Designing a nanobody against a tetratricopeptide repeat protein

The target is a tetratricopeptide repeat protein from Enterobacterales, possibly a single domain of it: MLYKNGLLKDARCDKIMDLLNSSAQKDFELAYLNIGNLYSTGECVNRDMHEAVIWWEKASIKNNGQAEFNLAGAYMRGDGVFPDSGMADIYLKKSCSHGYAGACDLLKNNIHY

The starting nanobody, numbered sequentially along the chain, is: QVQLVESGGGLVQAGGSLRLSCGASGTTYSIDIMGWYRQASGKQRELVASISSGGIIKYADSVKGRFTISRDNAKNTVYLQMNSLKPEDTAVYYCKALLWRIGSYSFYWGQGTQVTVSS

All structures and binding changes here are computational predictions, not measurements.

What does leucine in place of Ile56 do in the binder's CDR2?

Result: The variant ties with the starting design in silico, so that design remains the template. Ile56 rests against the target's Met76, Pro83, Asp84 and Ser85, and leucine keeps all but Asp84. Either hydrophobic shape seems to suit this patch.

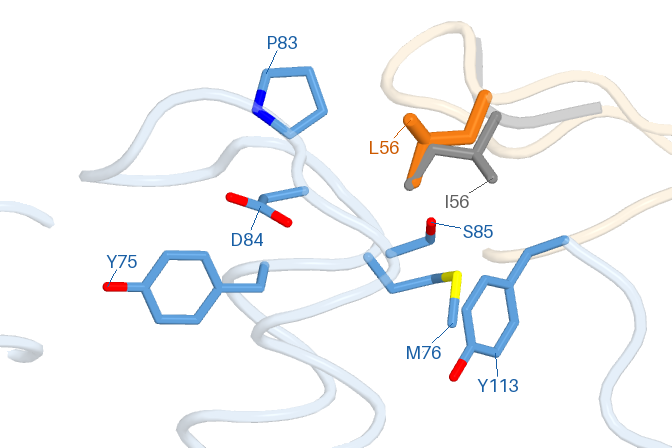
Leucine in place of Ile56 near the target's Met76, Pro83 and Ser85, with the old side chain gray, the new one orange and target residues blue. Throughout, dashed lines are the polar contacts of just the one model drawn; the text follows the consensus of the predictions, so the two can differ.

What about proline in place of Trp100 and leucine in place of Phe107, both in CDR3?

Result: The pair badly underperforms in silico, with no reliable bound arrangement. In the template, Trp100 nestles among the target's Phe69, Ala72, Gly73, Met76, Leu92 and Leu106, hydrogen bonding to Phe69's backbone and, through its own backbone, to Arg77. Phe107 touches the target's Leu106. Losing the large indole ring is the likelier problem.

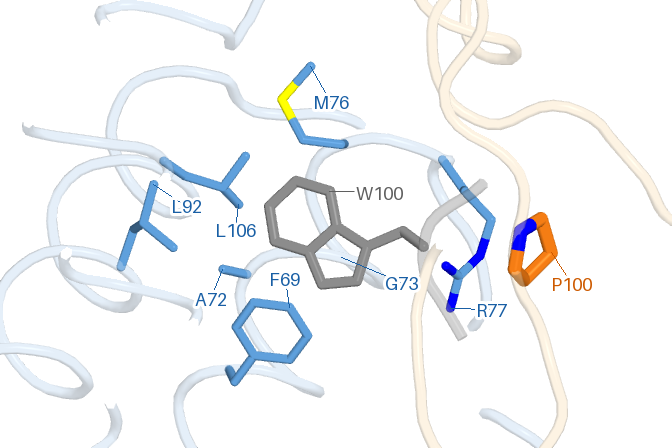
Proline in place of Trp100, overlaid on the template's pose, near the target's Phe69, Met76 and Leu106.

How do methionine in place of Ser52 (CDR2), isoleucine in place of Gly103 and valine in place of Phe107 fare?

Result: They underperform by a wide margin in silico, and the binder's placement becomes uncertain. Ser52 normally hydrogen bonds to the backbone of the target's Met76, while Gly103's backbone bonds to the target's Asn70 and Tyr100. Larger side chains could disrupt either close approach.

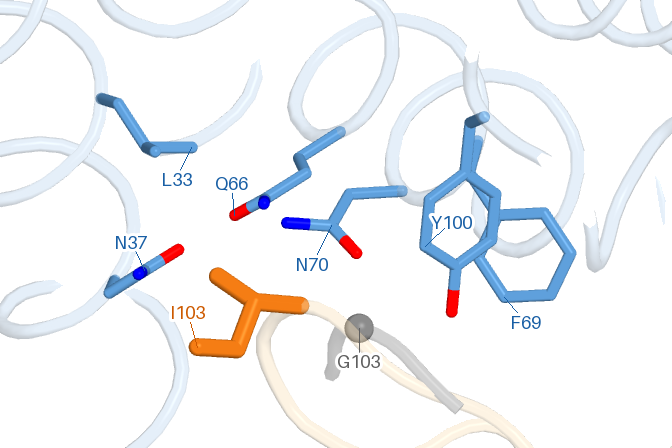
Isoleucine in place of Gly103 near the target's Asn70 and Tyr100.

What happens with methionine in place of Trp100 and serine in place of Tyr105?

Result: In silico, this variant underperforms, and it cannot be placed with confidence. Tyr105 had covered the target's Phe69, Gly102 and Leu106, beside Trp100. Removing both rings probably leaves too little to cover that hydrophobic surface.

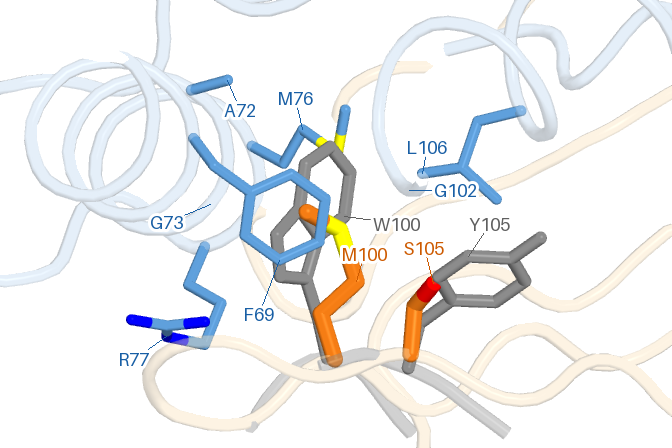
Methionine in place of Trp100 and serine in place of Tyr105 near the target's Phe69, Met76 and Leu106.

And glutamate in place of Gly54, in CDR2?

Result: This substitution alone underperforms severely in silico, leaving no dependable pose. Gly54 only grazes the target's Met76, Arg77 and Pro83. There may be little room for a side chain, or the turn may need glycine's backbone flexibility.

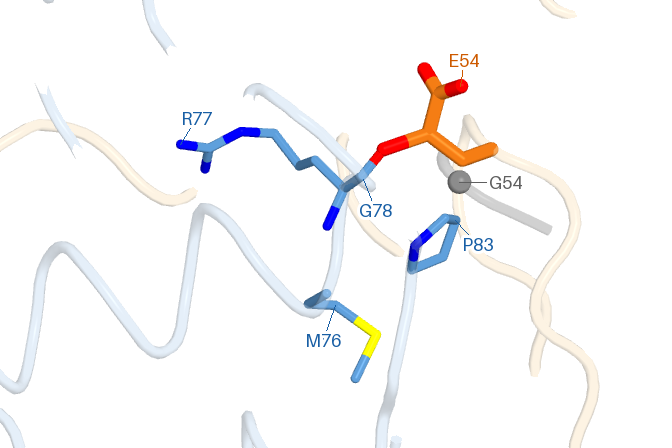
Glutamate in place of Gly54 near the target's Met76, Arg77 and Pro83.

What follows from glutamate in place of Ser50 (CDR2), with tyrosine in place of Lys96 and proline in place of Ile102 (CDR3)?

Result: The combination heavily underperforms in silico and has no trustworthy pose. Ser50 had bonded to the backbone of the target's Tyr113, Ile102 had touched the target's Asn37, and Lys96 had no steady partner. The contacts do not single out a cause.

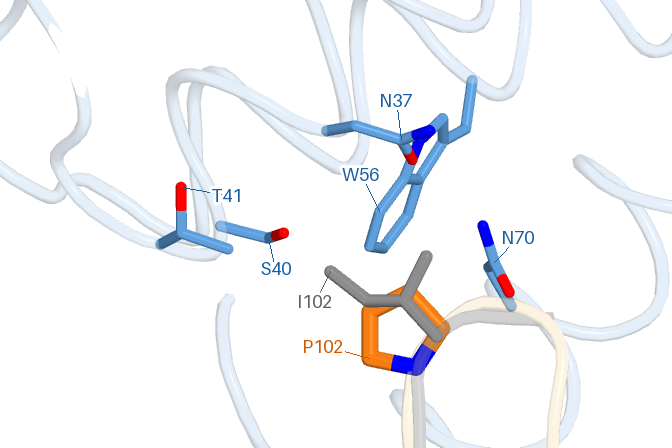
Proline in place of Ile102 near the target's Asn37, Ser40 and Trp56.

How about threonine in place of Ile56 and tryptophan in place of Ser104, in CDR3?

Result: Together they greatly underperform in silico, and the binding mode is unresolved. Threonine offers the target's Met76 and Pro83 less hydrophobic surface. Ser104 only brushes the target's Phe69 and Tyr100, where tryptophan might crowd the loop.

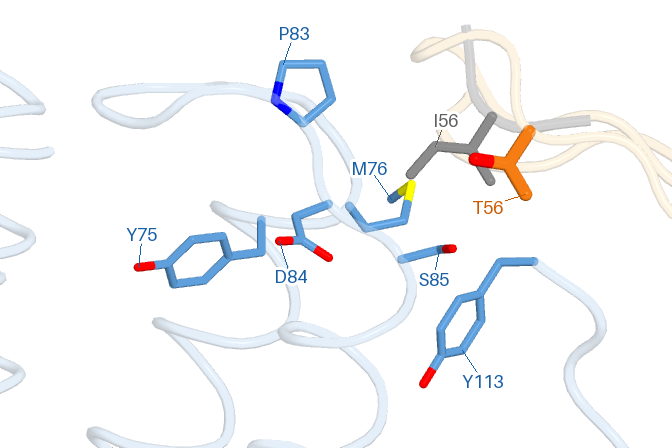
Threonine in place of Ile56 near the target's Met76, Pro83 and Ser85.

What comes of tryptophan in place of Gly54, tyrosine in place of Trp100 and methionine in place of Gly103?

Result: Here the binder underperforms sharply in silico, without a convincing pose. Bulk replaces glycine near the target's Arg77 and Asn70, and a smaller ring replaces the indole. Any of these could be responsible.

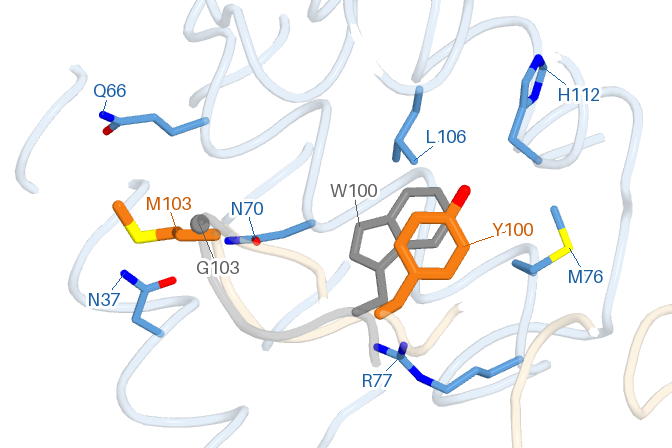
Tyrosine in place of Trp100 and methionine in place of Gly103 near the target's Asn70, Met76 and Leu106.

What does isoleucine in place of Phe107 do?

Result: It outperforms the template in silico and takes over that role. Phenylalanine leaned on the target's Leu106, whereas isoleucine just skims the target's Ile111. Direct contact does not explain the gain, though a beta-branched residue might better support the base of CDR3.

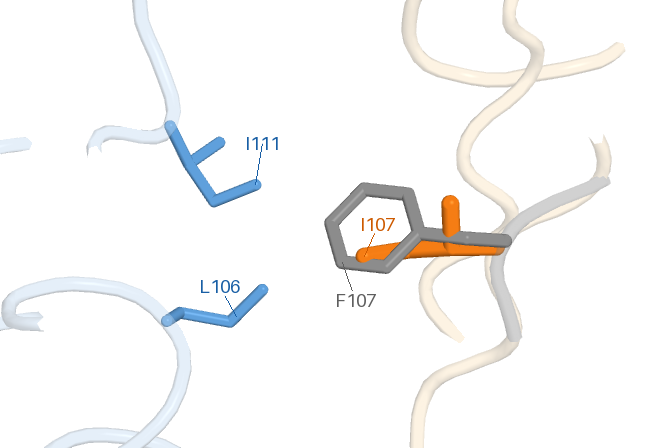
Isoleucine in place of Phe107 near the target's Leu106 and Ile111.

What about asparagine in place of Asp32 (CDR1), proline in place of Gly54 and valine in place of Ile107?

Result: The set underperforms the new template in silico. Asn32 still touches the target's Arg77 but loses the salt bridge. Proline, which has no amide hydrogen, lies against Arg77 and Pro83 without the backbone hydrogen bond that Gly54 now makes to Arg77. The binder's Ser52 and Ile56 also let go of the target's Met76, suggesting that CDR2 shifts. Val107 skims the target's Ile111 much as isoleucine did.

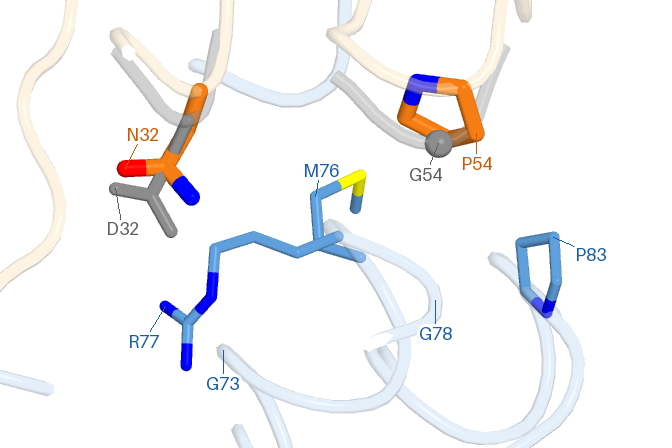
Proline in place of Gly54 and asparagine in place of Asp32 near the target's Met76, Arg77 and Pro83.

How do glutamate in place of Asp32 and arginine in place of Gly54 compare?

Result: They underperform drastically in silico, with no credible docking. Glutamate keeps the negative charge that paired with the target's Arg77, so suspicion again falls on position 54, where side chains of either charge have now fared poorly.

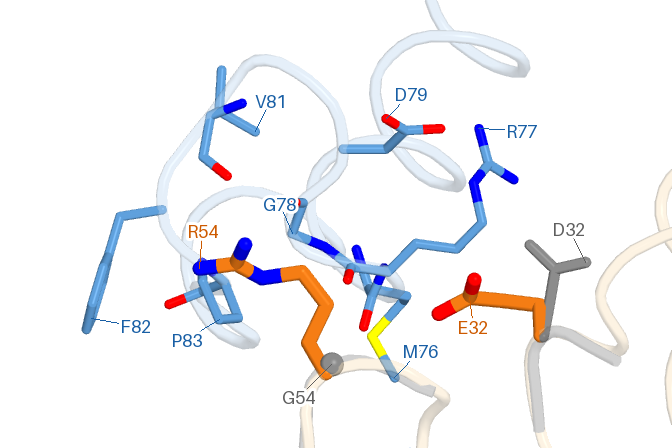
Arginine in place of Gly54 and glutamate in place of Asp32, overlaid on the template's pose, near the target's Arg77 and Pro83.

And histidine in place of Tyr105?

Result: The two designs are about level in silico, and tyrosine stays. Histidine covers the same target residues, Phe69, Gly102 and Leu106, while the binder's Leu98 gains contact with Leu106. A flat ring seems to be enough.

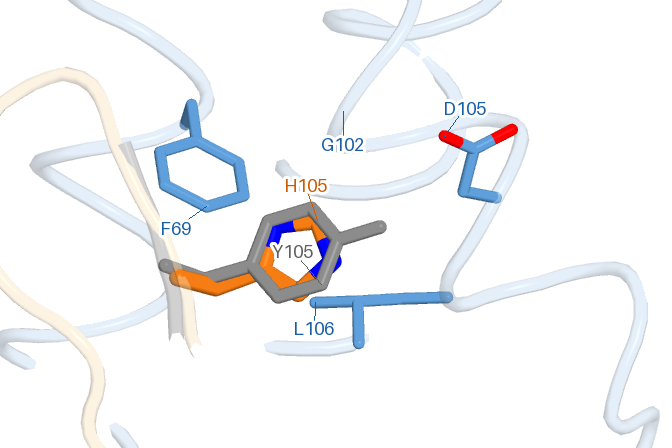
Histidine in place of Tyr105 near the target's Phe69, Gly102 and Leu106.

What happens with serine in place of Asp32, leucine in place of Ser50 and proline in place of Ile102?

Result: The variant outperforms by a wide margin in silico and becomes the template. Ser32 stays against the target's Arg77, so the salt bridge appears dispensable. Leu50 lightly touches the target's Tyr113, as serine did in the previous template, and Pro102 meets the target's Trp56 instead of Asn37. Proline against an aromatic ring is often favorable, but no substitution can be credited alone.

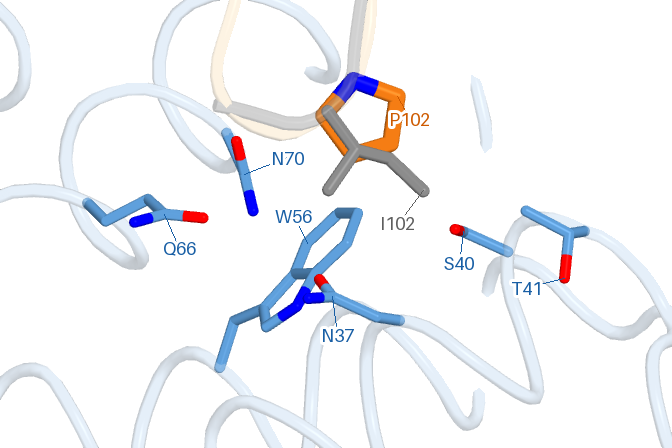
Proline in place of Ile102 near the target's Asn37 and Trp56.

What comes of leucine in place of Ile56, lysine in place of Pro102 and glycine in place of Ser104?

Result: In silico, the trio strongly underperforms. Leu56 keeps isoleucine's contacts and adds the target's Tyr113, including a hydrogen bond. Lys102 leaves the target's Trp56 for Asn37 and Thr41, while Gly104 still brushes the target's Phe69 and Tyr100. Since leucine was neutral earlier, lysine's long, charged chain or a floppier CDR3 is the likelier cause.

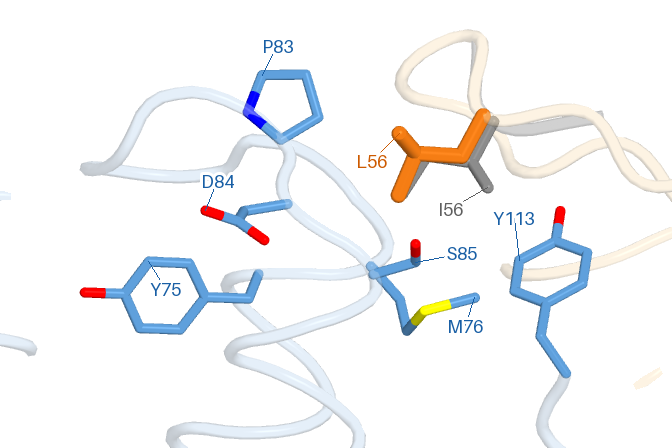
Leucine in place of Ile56 near the target's Met76, Pro83 and Tyr113.

How about glutamine in place of Gly54, histidine in place of Pro102 and glutamate in place of Ser104?

Result: This design underperforms markedly in silico, and its position on the target is uncertain. Every substitution adds bulk, near the target's Arg77, Trp56 and Phe69 respectively. Replacing Gly54 may be enough to explain it.

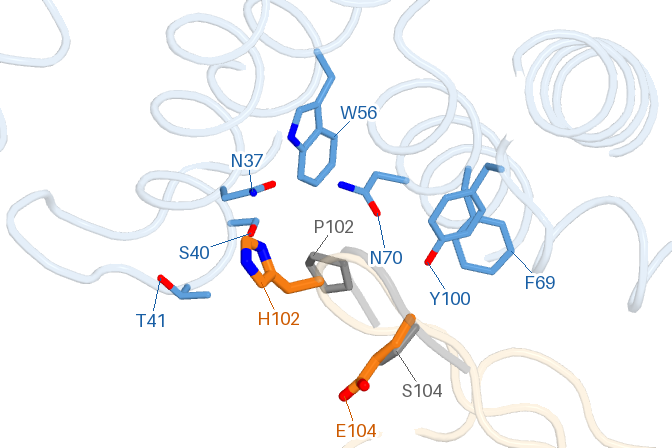
Histidine in place of Pro102 and glutamate in place of Ser104 near the target's Trp56, Phe69 and Tyr100.

What do threonine in place of Ser30 (CDR1) and threonine in place of Pro102 do?

Result: The pair outperforms the template in silico and is kept. Position 30 has no steady target contact either way. Thr102 trades the target's Trp56 for contact with Asn37 and a hydrogen bond to Ser40, though Trp100 loses its bond to the target's Phe69 backbone. A small hydroxyl side chain plausibly suits this polar patch, but it is not tested alone.

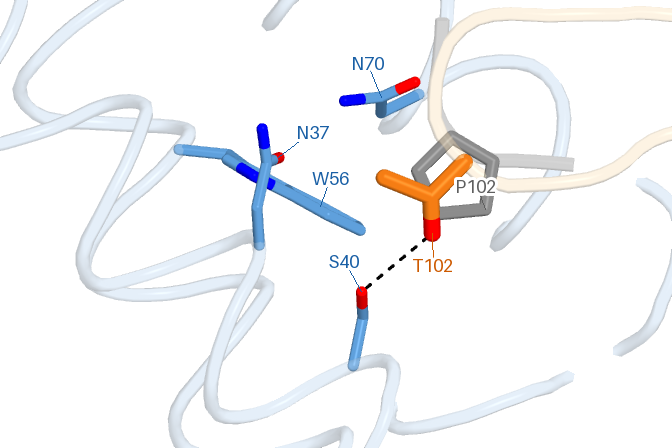
Threonine in place of Pro102 near the target's Asn37, Ser40 and Trp56.

The best design carries Thr30, Ser32, Leu50, Thr102 and Ile107, and it far outperforms the start in silico, with a confidently predicted interface: QVQLVESGGGLVQAGGSLRLSCGASGTTYTISIMGWYRQASGKQRELVALISSGGIIKYADSVKGRFTISRDNAKNTVYLQMNSLKPEDTAVYYCKALLWRTGSYSIYWGQGTQVTVSS

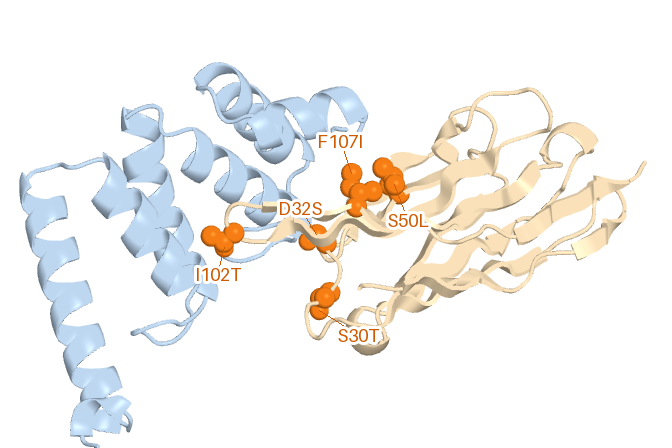
The final complex, with the target pale blue, the binder pale orange and side chains that differ from the start as orange spheres.

The predictions favor a binder that covers the target's hydrophobic surface around Phe69, Met76 and Leu106 with tryptophan at 100 and a ring at 105. They favor isoleucine or leucine at 56, against the target's Met76 and Pro83, and small residues at the close approaches: Ser52 and Gly54 by the target's Met76 and Arg77, and Gly103 by its Asn70 and Tyr100.

At the edges, the preferred designs have compact threonine or proline at 102, isoleucine at 107, and serine at 32 together with leucine at 50, with no need for a salt bridge to the target's Arg77. The predictions argue most clearly against replacing Gly54. Replacing Trp100, Gly103 or Ser104 also looks risky, although those substitutions appear only in combination with others.